# Mutating a minibinder against a Sulfuricurvum methyltransferase

The target is a class I SAM-dependent methyltransferase from Sulfuricurvum sp.

Target sequence: MNNEEQTIKENIKSTFDNVAKSYDRNQQFILSAKKMVDLIHSENDNLNILDLSTGTGHIAIELAKKFPKANIYGVDISEEMLNIARLKTKEHGINNITYLVQDVENLNFEDTKFDFITCGYGLFFYPNMEKVVSDISERLSDEGKFIFSTFTDQAFQPYSKIFLELLEQNYNIAPPKRIEKRQLTTQDEIETLCAHIEYDSLEIHDIEIVFPMEINEWWQLLNSTGYKGLLNQLESNYSQFEKEYIEHLQSISQDNCIDFNANSLISIVSKVDSSR

Starting binder sequence: SEEIKKETMALIDRVDELVDELIEKSGGDEGLTDMDLLEIVMLVDKVVMVGKDEKYLDEVLDRMFKKLSLKSMNRFAEVPQRVYGIFAGEALNH

Predicted complex (target, then binder):
């Protein structure tokens, strides 16, 4: 192997090394998808199913496993995520999912009605979520259901609270307040949103998603999310903040691990009387 | 363990076969698409995850250098960062 080949090889190895520790391959979303699909029941063979903001396809794949004769669509704005979803779907030998690049706020399915519409942790990101919920209601078949997941206000705690308090108190950095009000972390918020549509029943299931996580893995997750914008505001103070935060987590942890939780609510909106 | 070694070598052989199939389909290495490279990265990721030893990544990369041009290997080099960034981005939706 010549020097140029060795340089390229070392770059590839460095990339795999840098990110090999990052994830677990999103185990919290895999577990959440399985728990959501376990709540979805039908004896019909020819279901139409739509998964909104499908990402890399966690929910769509579980739906396809449970309903192999269903016609499943997964939509997302990110073609890069959908390309991964397509490869994962092929790897599982699944052939009943169609992945489409679409904006959930401007869906294009003409007159198609869906027996199930799912949304994993996506609803609270849509700027006009009331319009999205209304559009979903119009696209449900008779007796159709909209199923969605959100985090509880206890998810990621106390680690996210410590993170935000340290940023504000010691570095005068705070998140935008309006984002916090629309997180759908409580039954009351979910009920208020769903009041914009007519429904026969609303079920809200509290789902525990917990496992030990290394502090460094949690730190890498923070750097990969919306919190990265806050971290970028630290500029030259980034290394000092990292040290302070990690030392704080070490002081309240065992074996350099936190008790990670992604505790969630799974909501089911039905258009048919629960006596069905 | 010997079971891990056997499984990992089978995955490396699968990468080898996948590269041959994609080159043949594309009419040569210059015809490889970004989707083709992504598929290779995802299979190499399995080699890394199952093998847990740098020697397996070395082996599969050495085989790829025998079949792919430096241009294609440079394109391949850029893909893993994007894939792992996508996986990490799914982790939190706040």
């Amino acid at each position: 192997m010549n020097n140029e080949e060795q340089t390229i090889k070392e770059n590839i190895k460095s990339t795999f090394d840098n990110v090999a520790k990052s994830y677990d391959r999103n185990q919290q979303f895999i577990l959440s998808a399985k728990k959501m699909v376990d709540l979805i029941h039908s004896e019909n063979d020819n279901l139409n199913i739509l998964d909104l903001s499908t990402g890399t396809g966690h929910i769509a794949i579980e739906l396809a496993k449970k309903f192999p004769k269903a016609n499943i669509y997964g939509v997302d704005i990110s073609e890069e995520m959908l390309n991964i979803a397509r490869l994962k779907t092929k790897e599982h030998g699944i052939n009943n999912i169609t992945y489409l690049v679409q904006d959930v706020e401007n869906l294009n399915f003409e007159d198609t009605k869906f027996d199930f519409i799912t949304c994993g942790y996506g609803l609270f990101f849509y700027p006009n979520m009331e319009k999205v919920v209304s559009d979903i209601s119009e696209r449900l078949s008779d007796e159709g259901k909209f199923i969605f997941s959100t985090f509880t206000d206890q998810a990621f705690q106390p680690y996210s609270k410590i993170f935000l308090e340290l940023l504000e108190q010691n570095y005068n950095i705070a998140p935008p307040k309006r984002i916090e009000k629309r997180q759908l972390t409580t039954q009351d918020e979910i009920e208020t949103l769903c009041a914009h549509i007519e429904y026969d029943s609303l079920e809200i299931h509290d789902i525990e998603i917990v496992f030990p996580m290394e502090i460094n893995e949690w730190w890498q997750l923070l750097n990969s999310t919306g919190y990265k914008g806050l971290l970028n505001q630290l500029e030259s103070n980034y290394s000092q903040f990292e040290k302070e935060y990690i030392e704080h987590l070490q002081s309240i942890s065992q074996d350099n691990c936190i008790d990670f939780n992604a505790n969630s609510l799974i909501s089911i909106v039905s258009k048919v009387d629960s006596s069905r | 363990s010997e079971e891990i070694k056997k499984e990992t070598m089978a995955l490396i052989d699968r990468v080898d076969e996948l590269v041959d199939e994609l080159i043949e389909k594309s009419g040569g290495d210059e015809g490889l698409t970004d989707m083709d490279l992504l598929e290779i990265v995802m299979l190499v990721d399995k080699v890394v995850m199952v093998g847990k030893d740098e020697k397996y990544l070395d082996e599969v990369l050495d085989r790829m250098f025998k079949k792919l041009s430096l241009k294609s290997m440079n394109r391949f080099a850029e893909v893993p960062q994007r894939v792992y960034g996508i996986f990490a981005g799914e982790a939190l939706n706040h």

Every structure here, and every effect of a mutation, is a computed prediction rather than a measurement.

## Round 1: Y to H at position 84

Changing Y to H at position 84, in the binder's fourth helix, is predicted to be harmless. Tyrosine rests against target F16 and V19. Histidine keeps V19, trades F16 for N18 and hydrogen-bonds to S22, so polar contact may make up for lost hydrophobic contact. With no net gain, the starting design remains the parent.

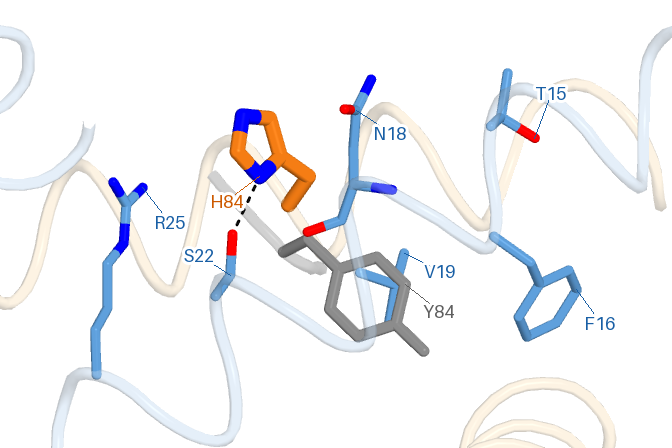
Y to H at binder position 84 near target F16, N18, V19 and S22, with the old side chain gray, the new one orange and target residues blue. Here and below, any dashes link polar atoms that lie close in one sampled model; the description keeps to bonds found in a majority of the models.

## Round 2: R to F at position 82

The mutation of R to F at position 82, in the same helix, is predicted to be harmful and is dropped. Arginine forms a salt bridge with target E80. Phenylalanine still touches E80 but cannot pair with its charge, which probably explains the setback. Binder L38 also loses touch with target N83 and I84.

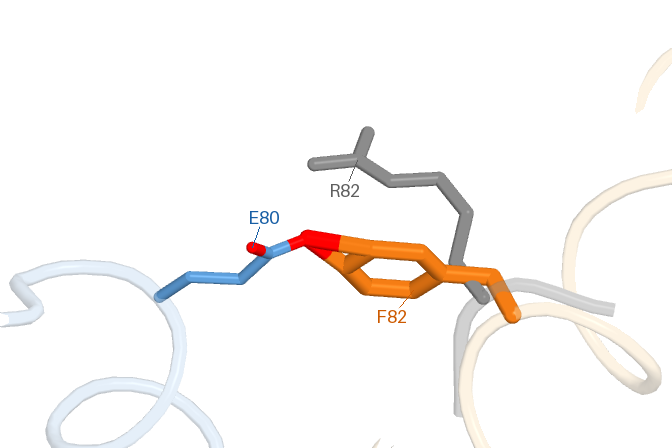
R to F at binder position 82, beside target E80.

## Round 3: M to L at position 73

Replacing M with L at position 73, also in the fourth helix, comes out as harmless in the prediction. Methionine only grazes target I8 and I12, whereas leucine settles against I8. Binder L70 meanwhile loses target E5, and the rearrangement brings no overall advantage. The parent stands.

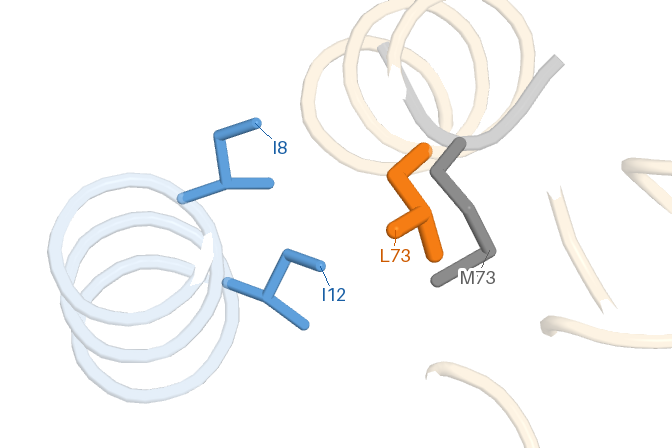
M to L at binder position 73, with target I8 and I12.

## Round 4: H to N at position 94

At the binder's C-terminal tip, H to N at position 94 is predicted to be neutral. Histidine leans on target F156, while asparagine meets Y227 instead. This loop residue seems able to swap one aromatic neighbor for another at little cost. The parent keeps histidine.

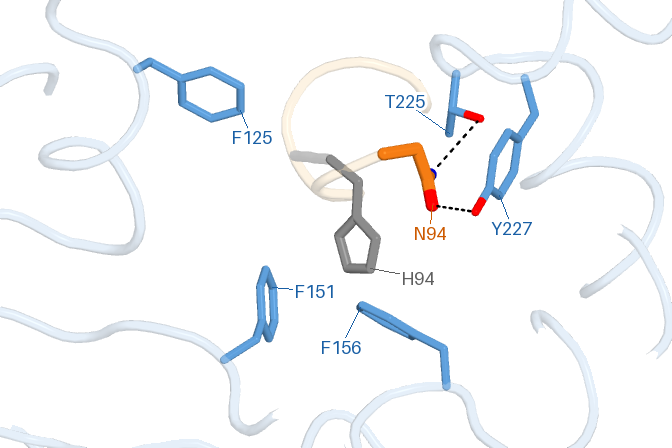
H to N at binder position 94, among target residues including F156 and Y227.

## Round 5: L to F at position 38

Changing L to F at position 38, in the binder's second helix, is predicted to be harmful. Leucine nestles among N83, I84 and L87 on a target helix. Phenylalanine merely brushes L87, and the salt bridge from binder R82 to target E80 disappears. The rigid ring apparently fits poorly where the branched chain fits well, and leucine stays.

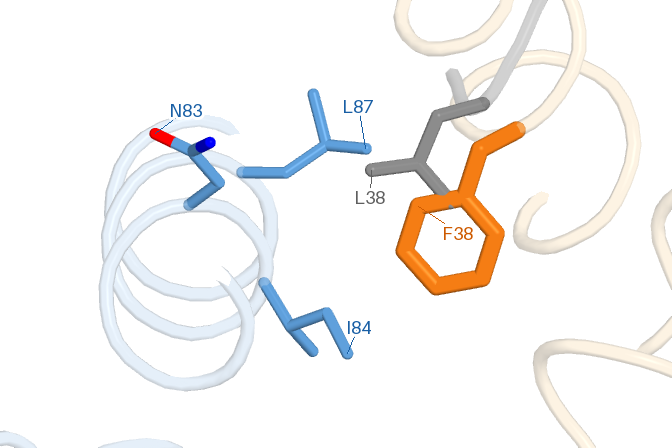
L to F at binder position 38, facing target N83, I84 and L87.

## Round 6: F to W at position 87 and L to Y at position 92

Two fourth-helix mutations, F to W at position 87 and L to Y at position 92, are together predicted to be harmless. F87 touches target I84 and makes a backbone hydrogen bond to N26, while tryptophan lies against R25 and N26. L92 sits among target F156, W218, L221 and T225, of which tyrosine retains only T225.

The contacts do not explain why that loss is tolerated, and the two effects cannot be separated. Neither mutation is kept.

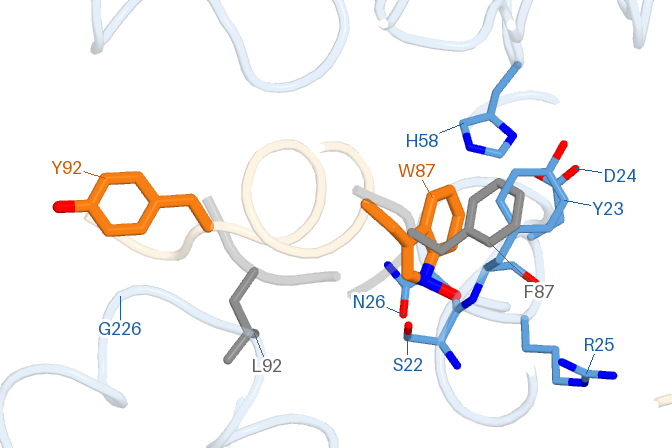
F to W at binder position 87 and L to Y at position 92, with target residues including R25 and N26.

## Round 7: V to L at position 48

The prediction for V to L at position 48, in the second helix, is neutral. Both side chains touch target F16, so the extra carbon seems to find nothing new to cover. The parent is unchanged.

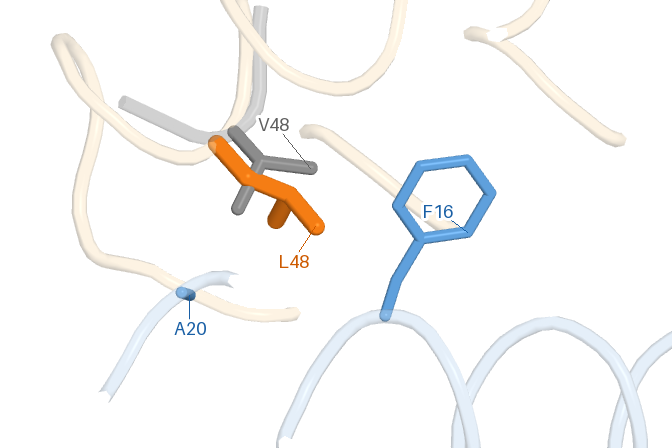
V to L at binder position 48, near target F16 and A20.

## Round 8: M to E at position 35

Earlier in that helix, M to E at position 35 is predicted to be harmless. Methionine lies across target N83 and L87, but glutamate hardly reaches N83. Since giving up this packing makes little difference, it is probably peripheral. Methionine is retained.

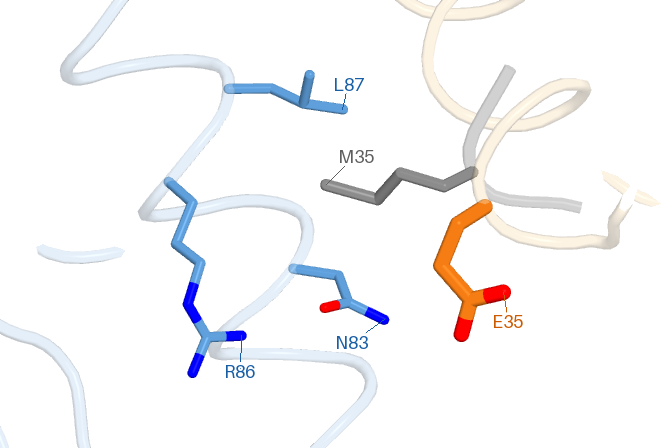
M to E at binder position 35, with target N83, R86 and L87.

## Round 9: F to V at position 87

Mutating F to V at position 87, in the fourth helix, is also predicted to be harmless. Valine stays against target N26 but lacks phenylalanine's backbone hydrogen bond and its reach to I84. An aromatic ring therefore looks dispensable here in this parent, though removing it earns nothing and the mutation is set aside.

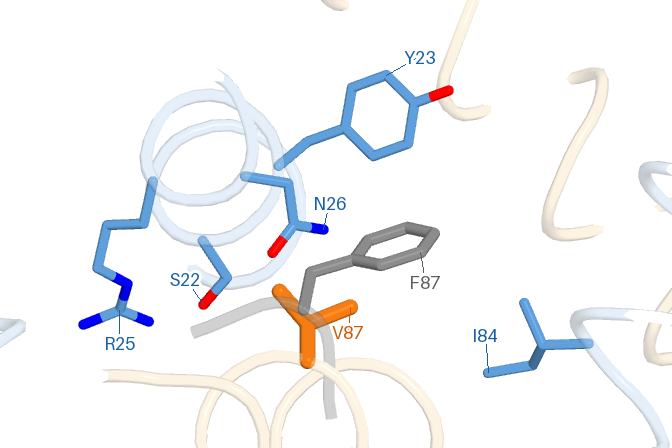
F to V at binder position 87, with target residues including N26 and I84.

## Round 10: E to Y at position 39 and D to Q at position 62

Combining E to Y at position 39 with D to Q at position 62 is predicted to be harmful. In the parent, second-helix E39 touches target L87 and forms a salt bridge with K90, while third-helix D62 pairs with target K9.

The mutant cannot be placed reliably on the target, so its contacts are unknown. Removing both negative charges is a plausible cause, but neither mutation can be blamed individually. Both are discarded.

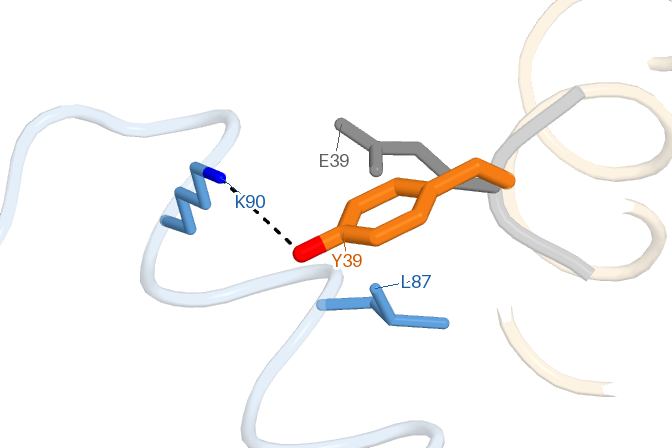
E to Y at binder position 39, with target L87 and K90.

## Round 11: D to P at position 62 and N to E at position 74

The pairing of D to P at position 62 and N to E at position 74 is predicted to be harmful and is not adopted. At position 74, in the fourth helix, glutamate touches target I8 just as asparagine does. Proline at 62 gives up the salt bridge to target K9 and finds no lasting partner.

Binder E54 also loses target K13, and D58 loses its packing against K9. Proline lacks the backbone NH that helices rely on, so it may disturb the third helix, although this round cannot isolate its effect.

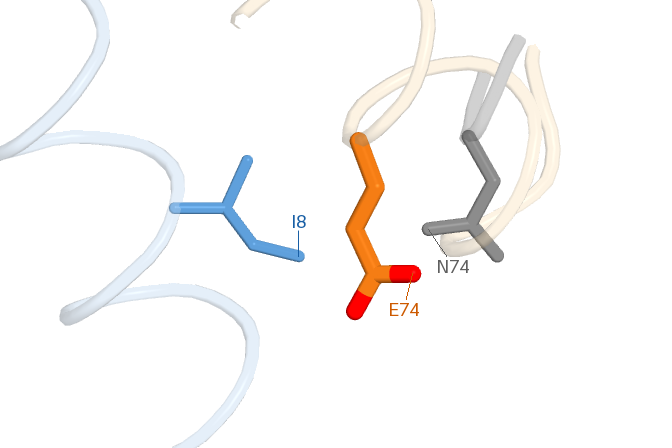
N to E at binder position 74, next to target I8.

## Round 12: L to N at position 70 and G to E at position 85

Together, L to N at position 70 and G to E at position 85, both in the fourth helix, are predicted to be helpful. L70 lies against target E4 and E5, an acidic setting for a hydrophobic side chain. Asparagine hydrogen-bonds to E4 and also touches I8.

Neither residue at position 85 makes a stable target contact, but glutamate favors helices more than glycine does and might steady the binder. Either mutation could be responsible, and both enter the new parent.

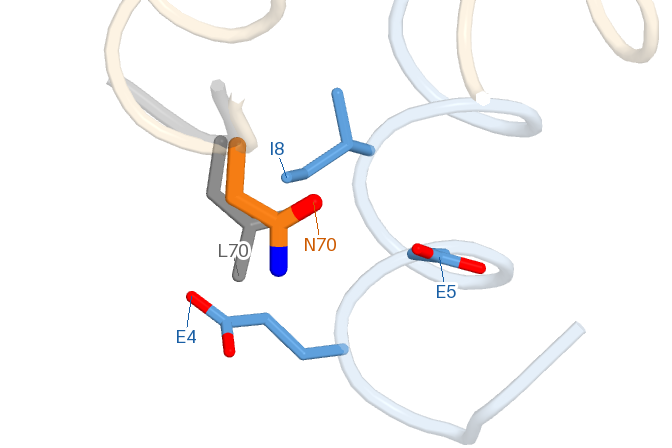
L to N at binder position 70, with target E4, E5 and I8.

## Round 13: P to A at position 80

Changing P to A at position 80, within the fourth helix, is predicted to be helpful. Proline touches target T15 and F16, and alanine only F16. Nearby, binder Q81 and Y84 gain hydrogen bonds to target T15 and Q220, and farther off binder R14 pairs with target E91, though some packing is lost elsewhere.

Restoring a backbone NH may let the helix sit more comfortably against the target. This design becomes the parent.

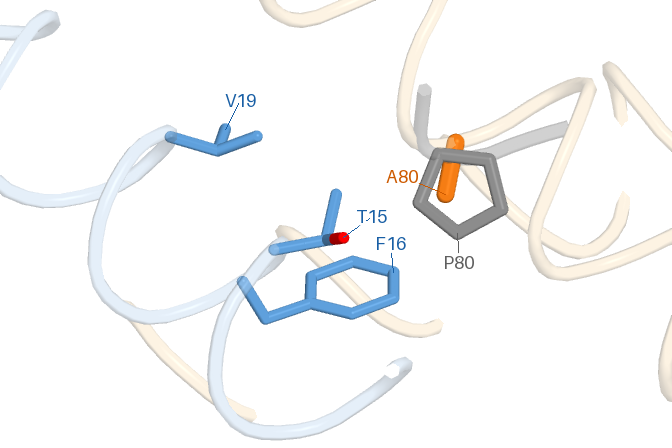
P to A at binder position 80, near target T15, F16 and V19.

## Round 14: D to L at position 45

In the second helix, D to L at position 45 is predicted to be helpful. Aspartate presses a charge against the nonpolar ring of target F16. Leucine instead meets V19, A20 and Y23, a largely hydrophobic patch that probably suits it better.

Binder F87 gains target S22 and Y23, and E90 hydrogen-bonds to target N26, while the links just made by binder R14 and Q81 disappear. Leucine is carried forward.

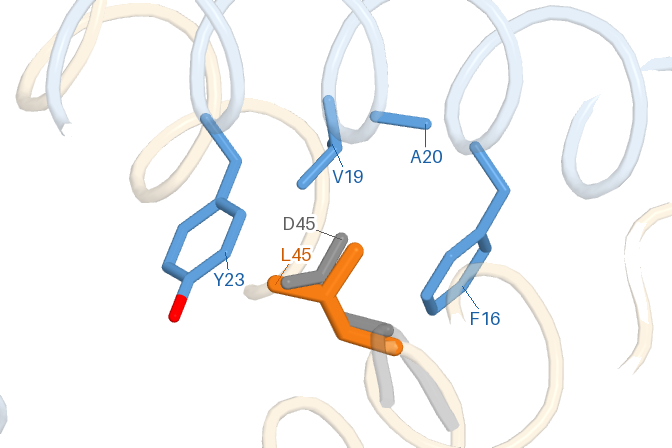
D to L at binder position 45, with target F16, V19, A20 and Y23.

## Round 15: N to E at position 74

On its own, N to E at position 74 is predicted to be harmless. This fourth-helix residue touches target I8 either way, and binder R14 regains its salt bridge to target E91 without overall benefit. The result points to proline as the trouble in round 11, although the parent has since changed. Asparagine stays.

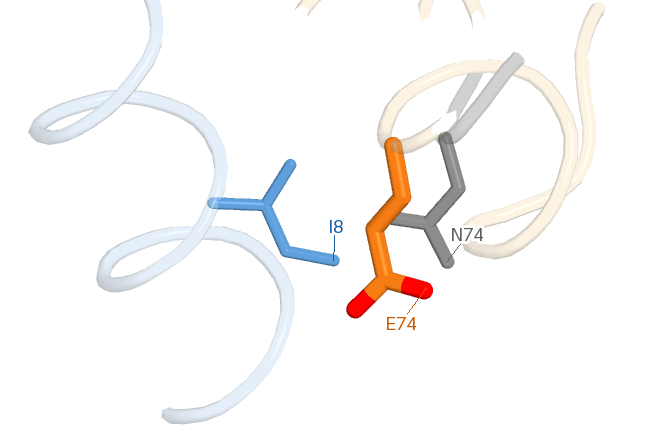
N to E at binder position 74, beside target I8.

## The final design

The best design is the one from round 14, carrying L45, N70, A80 and E85. It is predicted to be far better than the start, and its interface is modelled with confidence.

Final binder sequence: SEEIKKETMALIDRVDELVDELIEKSGGDEGLTDMDLLEIVMLVLKVVMVGKDEKYLDEVLDRMFKKLSNKSMNRFAEVAQRVYEIFAGEALNH

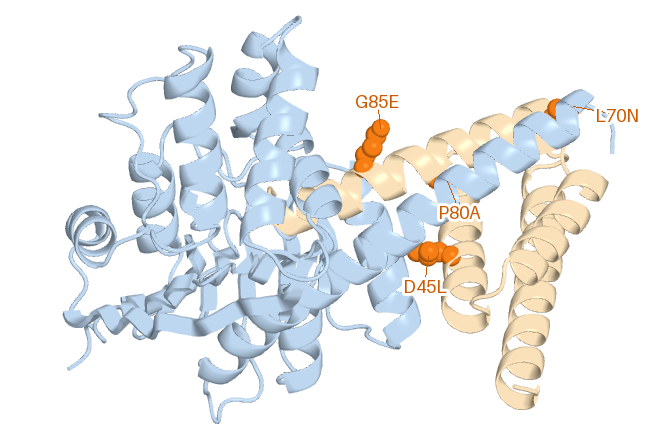
The final complex, with the target pale blue, the binder pale orange and the side chains that differ from the start as orange spheres.

## What the target wants

The predictions favor hydrophobic cover along the target's N-terminal helical stretch. Binder L61, F65, F76 and A77 gather around target I8 and I12; V41, V44 and A80 meet F16; and L45 and M49 lie against A20 and Y23. On the target's I84 and L87 patch, leucine at binder position 38 is preferred to phenylalanine.

Around these patches, the favored design matches charges and hydrogen bonds. Acidic binder residues at 54, 58 and 62 face target K9 and K13, while R82 and K46 pair with target E80 and E91. Binder E90 hydrogen-bonds to target N26 and T56, and N70 to E4, though the benefit of N70 is seen only alongside E85.

Binder positions 35, 48, 73, 74, 84, 87 and 94 tolerate the substitutions tried. The predictions argue against aspartate at 45, phenylalanine at 38 or 82, proline at 80 and probably at 62, and removing the acids at 39 and 62 together.